Q: Which surface does this nanobody cover on its target, a bacterial polymerase nucleotidyl transferase domain-containing protein?

Target: MKSEELNVFRKLLAPIFRQKNVIKVVLFGSASRGSLTKKSDLDLMIIKETPKRFFDRYEEFDEIHALIKNRAIDILIYTPEELKNMSHRPFIKRILKEGKSIYEH

Starting nanobody: DVQLVESGGGLVQPGGSLRLSCAASGRTFSDYLMGWFRQAPGKAREFVVAIGRRIPLNDAVSLEGRFTISRDNAKNTVYLQINSLRPEDTAVYYCASRKMRGLSGPHKPEKYDYWGQGTLVTVSS

Predicted starting complex, target first:
């Protein structure tokens, strides 16, 4: 993903993340490495404090899908404690090593 | 316009393992959120697990559960690996899909547009 395109996404999404008290958002996968495809994924890991069960967290972020219509979007929503507890897993390690922060509180 | 066909069910002993497959036909399989549900006789259909375009929607607390979903978009196939089978796992297992417009409600059967016919898993005592 080009640097200018990434900045467009940052500006577009920041109000949503701020309104929902998101702590941090990490873009990962092929889009974070500058790969371009006609249907490039937008893979987001959202870090937020919440008492909600895992699957109940997604509904409040559905407006991201309405706002970004031309890309498939995968979202993972974890609390800081959950992320800490998963930090040893290779998949999470890769996101933290290779991902690009697109939002920080 | 998507057809889903489950396979791999059968009779197994407690503690055994099964790998269920769900072959999808139709357009653009990778644009679909895929889920597994199950229904024991006389019970409501129950959510098992779901996967987005590439990434399982894994609950961090229960990630080491006995049920693992994966998909192979090149083969238009979704898999459910079931380990350490128990008699209470006896059910008809259904593959389901919906076009990915968002990830909300993966545990809600009413959010899915297409359903397979099911494959029976029986865990004997």

A: It covers a strand and the neighboring helices. The binder's CDR2 lies against the target's acidic D41, D43 and D74 and hydrophobic F28 and L76. CDR3 follows a helix bearing target F55, Y58, E59, D62 and H65, while the framework reaches target F55, E82 and M86. Numbering is sequential along each chain, not by an antibody scheme. All structures and binding outcomes here are computed rather than measured.

Q: Each mutant is compared with the reference, the best design so far. What does N58H in CDR2 do?

A: Predicted binding is reduced. The asparagine only grazes target F54 and Y78, and with histidine there is no reliable model of the complex, so the cause is unclear. The starting design remains the reference.

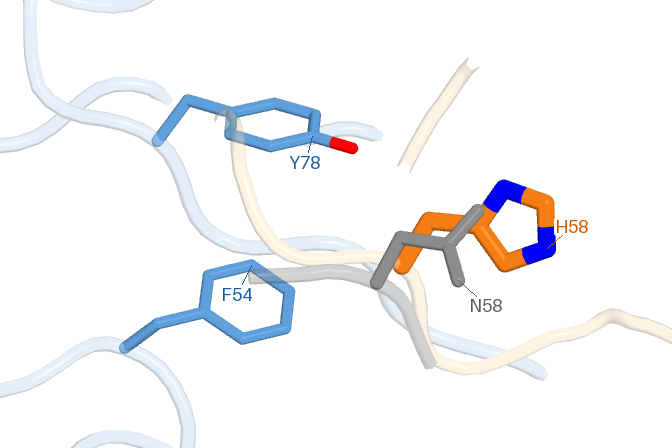
Binder N58H beside target F54 and Y78, with the old side chain gray, the new one orange and target residues blue. These views use one predicted model apiece and draw its polar contacts as dashes; a bond that most other predictions lack is treated as absent in the text.

Q: And D59Y, next door?

A: This mutant is expected to be a weaker binder and is set aside. The aspartate rests against target F54. Tyrosine might seem a natural partner for that ring, but the complex cannot be modelled with confidence, perhaps because of the extra bulk.

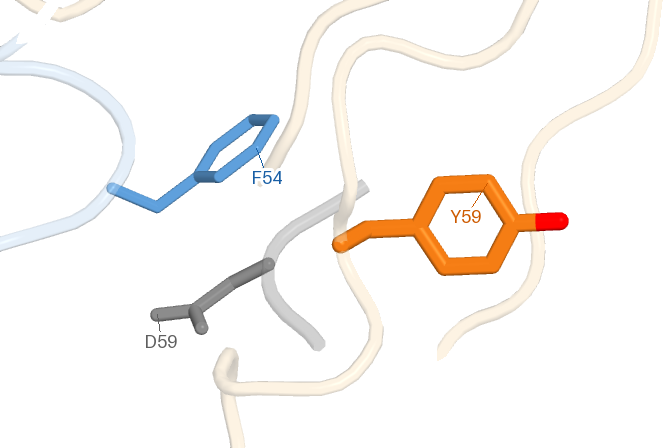
Binder D59Y with target F54.

Q: What about G102P in CDR3?

A: Computed binding goes up, and this becomes the reference. Glycine only brushes target D62 and H65, whereas proline settles against D62. Binder R101 gains contact with target H65 and hydrogen bonds to the backbone of target I68 and R71, though binder L103 leaves target I75. Filling the gap beside the helix may help position the loop.

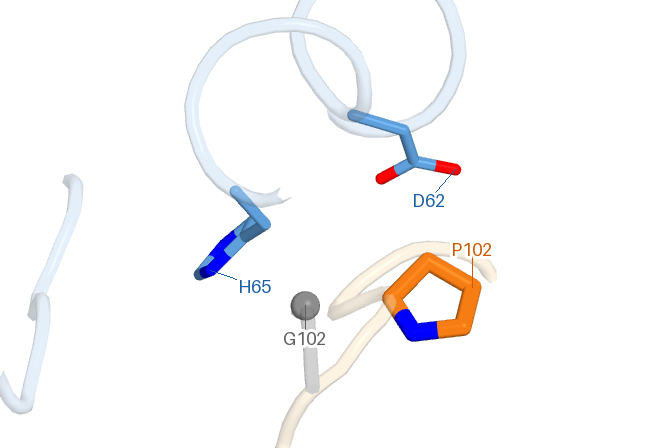
Binder G102P with target D62 and H65.

Q: How does I55F in CDR2 fare together with L103R in CDR3?

A: The pair is disfavored by the calculation and dropped. The isoleucine nestles among target F28, D74, L76 and F91, while the leucine lies on target Y58 and makes a backbone hydrogen bond to target D62. The mutant has no dependable placement. Either a larger ring or a new charge could disturb this packing.

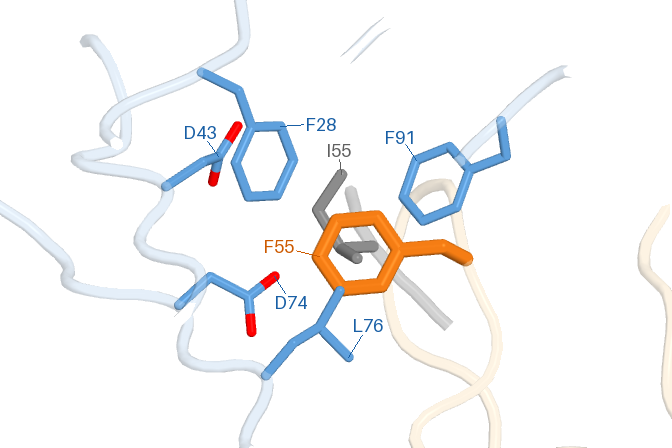
Binder I55F with target F28, D43, D74, L76 and F91.

Q: What happens with G52T in CDR2?

A: It is predicted to weaken binding, so the reference stands. Glycine has only a glancing contact with target D74. Threonine could offer that carboxylate a hydroxyl, but in this background no convincing complex emerges to show what it does.

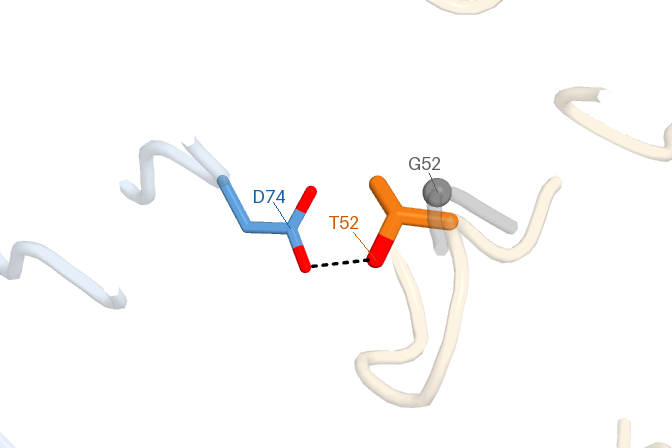
Binder G52T with target D74.

Q: And P106F in CDR3?

A: Predicted binding is greatly improved, making this the reference. Proline touches just target F55, while phenylalanine reaches target F54, F55 and Y58. Burying a broad ring against this aromatic cluster probably explains the gain. Binder L103 also regains target I75, and binder R101 bonds to the backbone of target K69, although binder D59 comes near the similarly charged target E82.

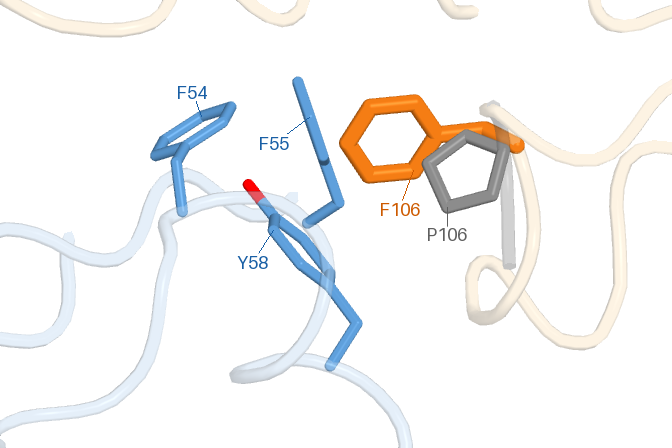
Binder P106F with target F54, F55 and Y58.

Q: What does H107N do, one residue along?

A: Predicted binding is essentially unchanged, and the reference keeps histidine. Both side chains lie against target F55, so this contact apparently needs no ring. Binder D59 moves away from target E82 without evident benefit.

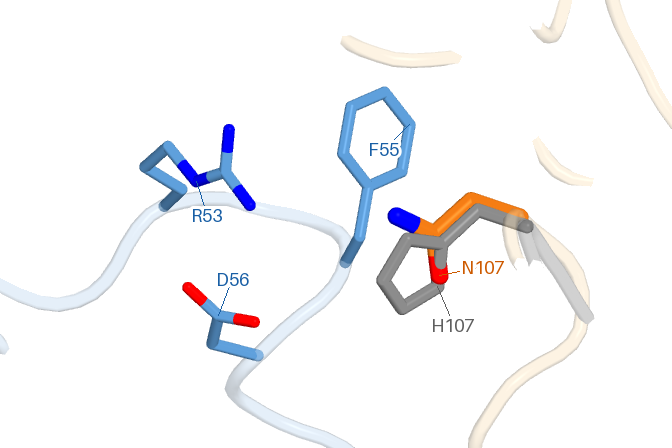
Binder H107N with target R53, F55 and D56.

Q: What about I55R, D59W and H107F together?

A: Computed binding goes down sharply, and none is kept. In the reference, these positions contact the target's F28, L76 and F91 patch, its F54 and its F55, respectively. The mutant cannot be placed reliably. A charge in the hydrophobic patch is a plausible cause, but the added rings could also contribute.

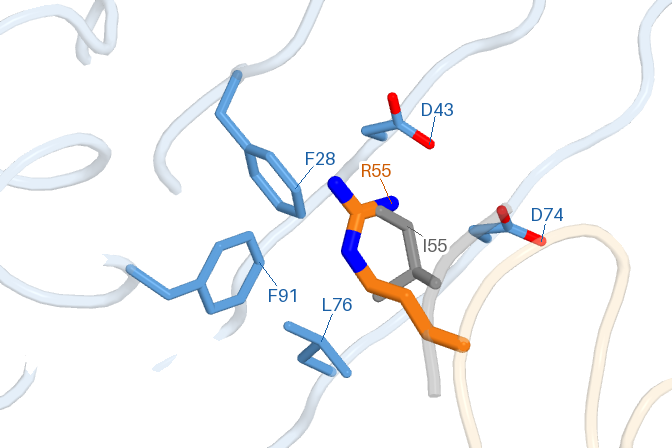
Binder I55R with target F28, D43, D74, L76 and F91.

Q: And I55P with N58E?

A: This mutant is expected to be a weaker binder and is discarded. Proline keeps the isoleucine's partners, target F28, D74, L76 and F91. Glutamate retains the backbone hydrogen bond that position 58 now makes to target Y78 and adds a salt bridge to target R89. Binder P56 also reaches target F91. These contacts do not explain the result.

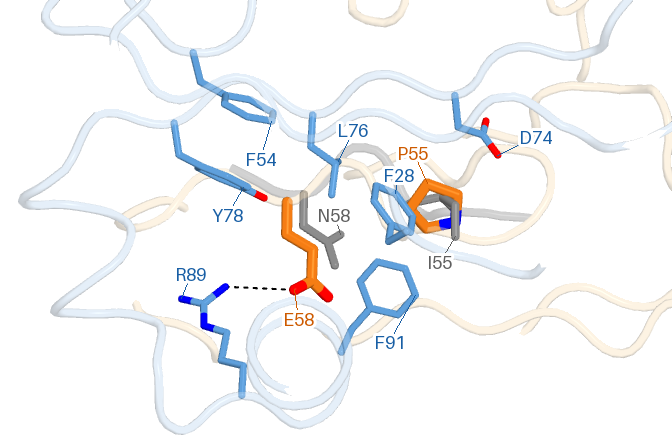
Binder I55P and N58E with target F28, F54, D74, L76, Y78, R89 and F91.

Q: How about G52D with I55S?

A: The calculation strongly disfavors them, so the reference holds. Where glycine left space, aspartate puts a negative charge against target D74. Serine hydrogen bonds to D74 and still touches target L76, but gives up the isoleucine's contacts with target F28 and F91. Charge repulsion and lost hydrophobic packing may both matter.

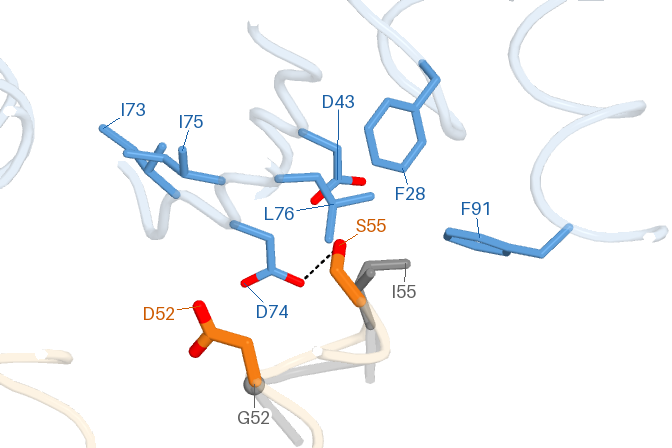
Binder G52D and I55S with target F28, D43, D74, L76 and F91.

Q: What follows from R54I in CDR2 plus H107F?

A: Predicted binding is much reduced, and both are dropped. The arginine forms salt bridges with target D41 and D43 and a backbone hydrogen bond to target D74, whereas isoleucine merely rests on D43, even as binder R53 picks up a salt bridge there. Phenylalanine touches target F55 as histidine does. Losing a positive charge at the acidic patch is the likelier cause, though it is not isolated.

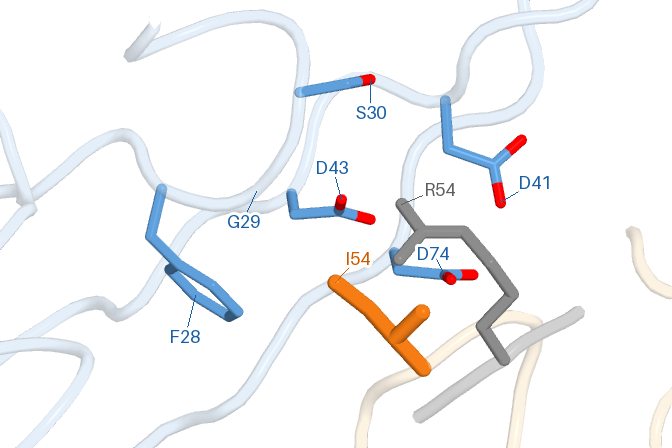
Binder R54I with target D41, D43 and D74.

Q: And N58L with P102Y?

A: Together they are predicted to strengthen binding, and both enter the reference. Leucine preserves the backbone hydrogen bond to target Y78, and tyrosine, like proline, lies on target D62. The gains appear elsewhere: binder E64 forms a salt bridge with target R89 and binder M100 meets target D74, while binder R101 leaves target H65. The interface seems to resettle, and neither mutation can be credited alone.

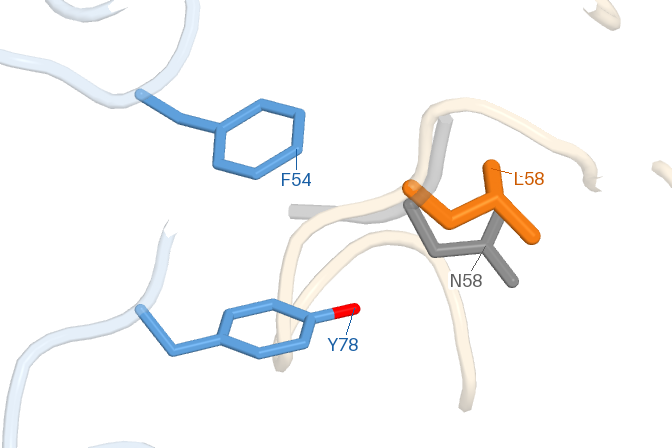
Binder N58L with target F54 and Y78.

Q: What do R53W, R54L and F106M do?

A: Computed binding goes down steeply, and the reference is retained. The binder's arginines supply salt bridges to target D41 and D43, and its phenylalanine covers target F54, F55 and Y58. No trustworthy complex is predicted, plausibly because the mutant gives up both the charge pairing and the aromatic packing.

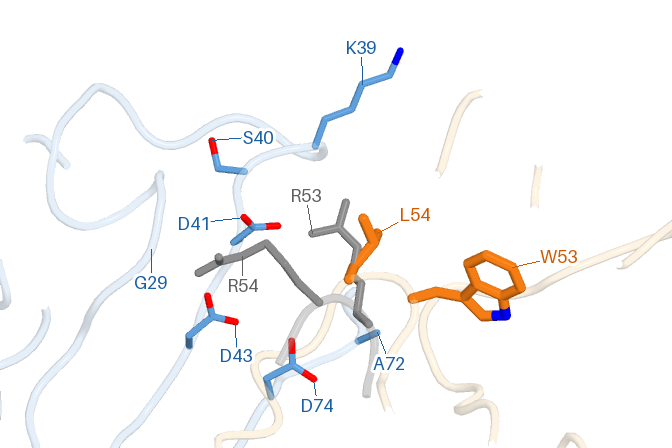
Binder R53W and R54L, laid onto the earlier design's pose, with target D41, D43, A72 and D74.

Q: What about I55Y with M100F and S104D in CDR3?

A: This is expected to be a far weaker binder and is not kept. Tyrosine at 55 trades target L76 for D43, and binder R54 loses its salt bridge to that aspartate. At 100, phenylalanine swaps target A72 for I73 while keeping D74. Serine 104 hydrogen bonds to target D62, but aspartate loses that bonding and sits near the target's negative E59 and D62. Repulsion there and disruption around D43 are both plausible causes.

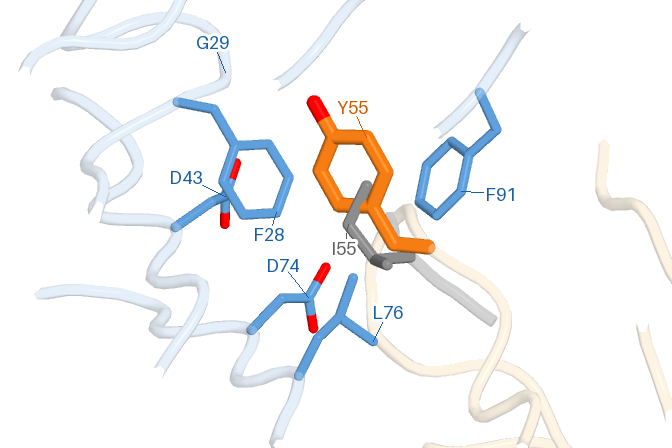
Binder I55Y with target F28, D43, D74, L76 and F91.

Q: And G52T, M100Q and H107N combined?

A: The combination is favored by the calculation and becomes the reference. Threonine now packs against target D74 and hydrogen bonds to it. Glutamine replaces methionine's packing on target A72 and D74 with a hydrogen bond to D74, while asparagine stays on target F55. Binder residues 53 to 55 lose their backbone bonds to D74, but binder P56, L57 and Y102 gain target F91, F54 and H65, respectively.

Earlier, G52T alone reduced predicted binding and H107N left it unchanged. The threonine's effect may therefore depend on its surroundings, though no single mutation can be given the credit.

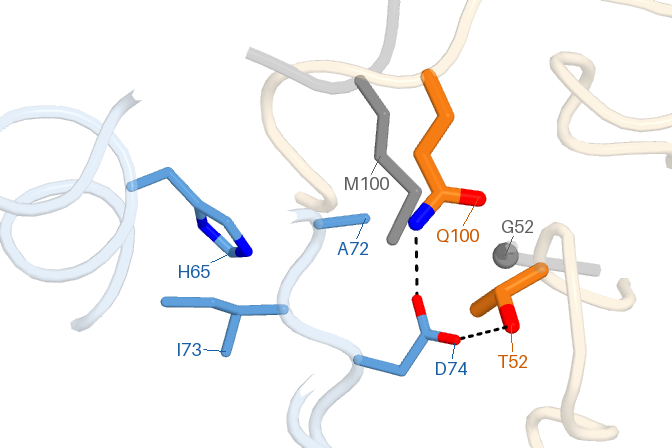
Binder G52T and M100Q with target H65, A72, I73 and D74.

Q: How do I55F, L58V and Y102W fare?

A: They are predicted to weaken binding greatly and are left out. Phenylalanine keeps the isoleucine's partners and adds target D43 and I75. Valine retains the backbone bond to target Y78 but loses leucine's contact with target F91, and tryptophan keeps target D62 and A66 but loses H65. Those losses may matter, or the extra contacts at 55 may reflect crowding.

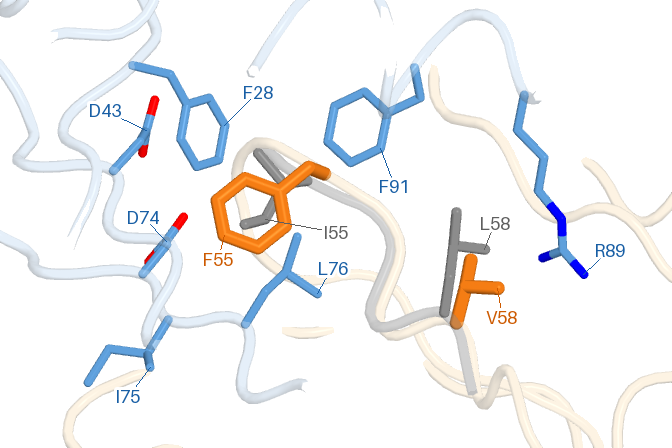
Binder I55F and L58V with target F28, D43, D74, I75, L76, R89 and F91.

Q: And N107I?

A: Predicted binding is reduced, so asparagine stays. Both residues touch target F55, which binder D59 now also reaches. The contacts offer no clear reason for the drop.

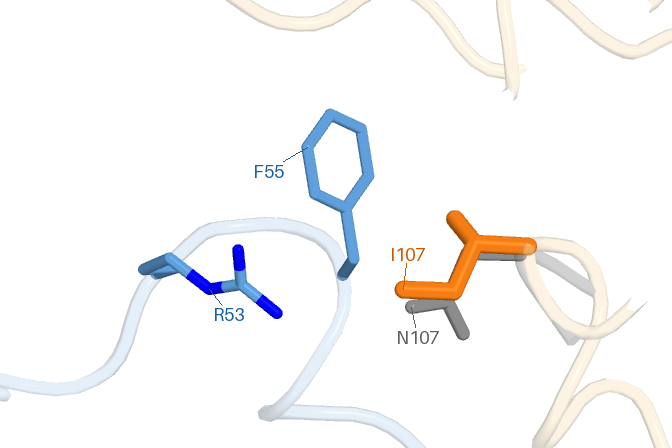
Binder N107I with target R53 and F55.

Q: Which design comes out best overall?

A: The reference carrying G52T, N58L, M100Q, G102Y, P106F and H107N. It is expected to be a far stronger binder than the starting nanobody, and its interface is modelled with confidence.

Final nanobody: DVQLVESGGGLVQPGGSLRLSCAASGRTFSDYLMGWFRQAPGKAREFVVAITRRIPLLDAVSLEGRFTISRDNAKNTVYLQINSLRPEDTAVYYCASRKQRYLSGFNKPEKYDYWGQGTLVTVSS

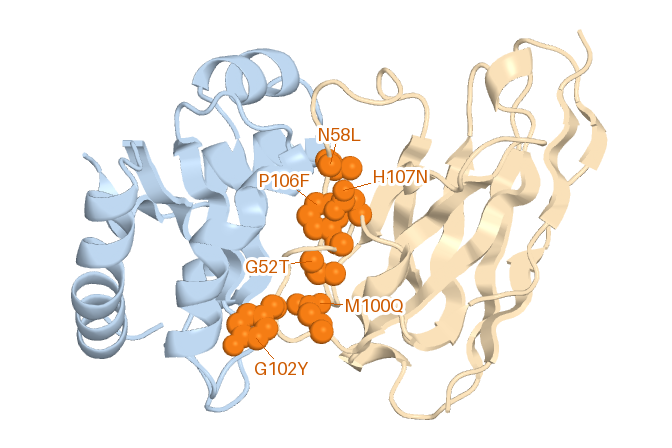
The whole final complex, with the target pale blue, the binder pale orange and side chains that differ from the start as orange spheres.

Q: What does this target want from a binder?

A: The predictions most clearly favor phenylalanine at binder 106, against target F54, F55 and Y58. They also favor proline or tyrosine at binder 102 beside target D62. Evidence from combined mutations supports arginines at binder 53 and 54 for target D41 and D43, and isoleucine at binder 55 for target F28, L76 and F91. The best design offers target D74 neutral hydrogen-bond donors from binder T52 and Q100, a pairing favored only in combination. It also places binder L58 on target F91, L103 on target Y58 and I75, and S104 by target D62.

The predictions argue against acidic side chains facing target D74, E59 or D62, and against removing the arginines. Every mutant that replaces binder I55 is disfavored, although each carries other changes. Histidine at binder 58 and aromatic rings at 59 are also disfavored, and at 107 the predictions prefer asparagine or histidine to a hydrophobic side chain.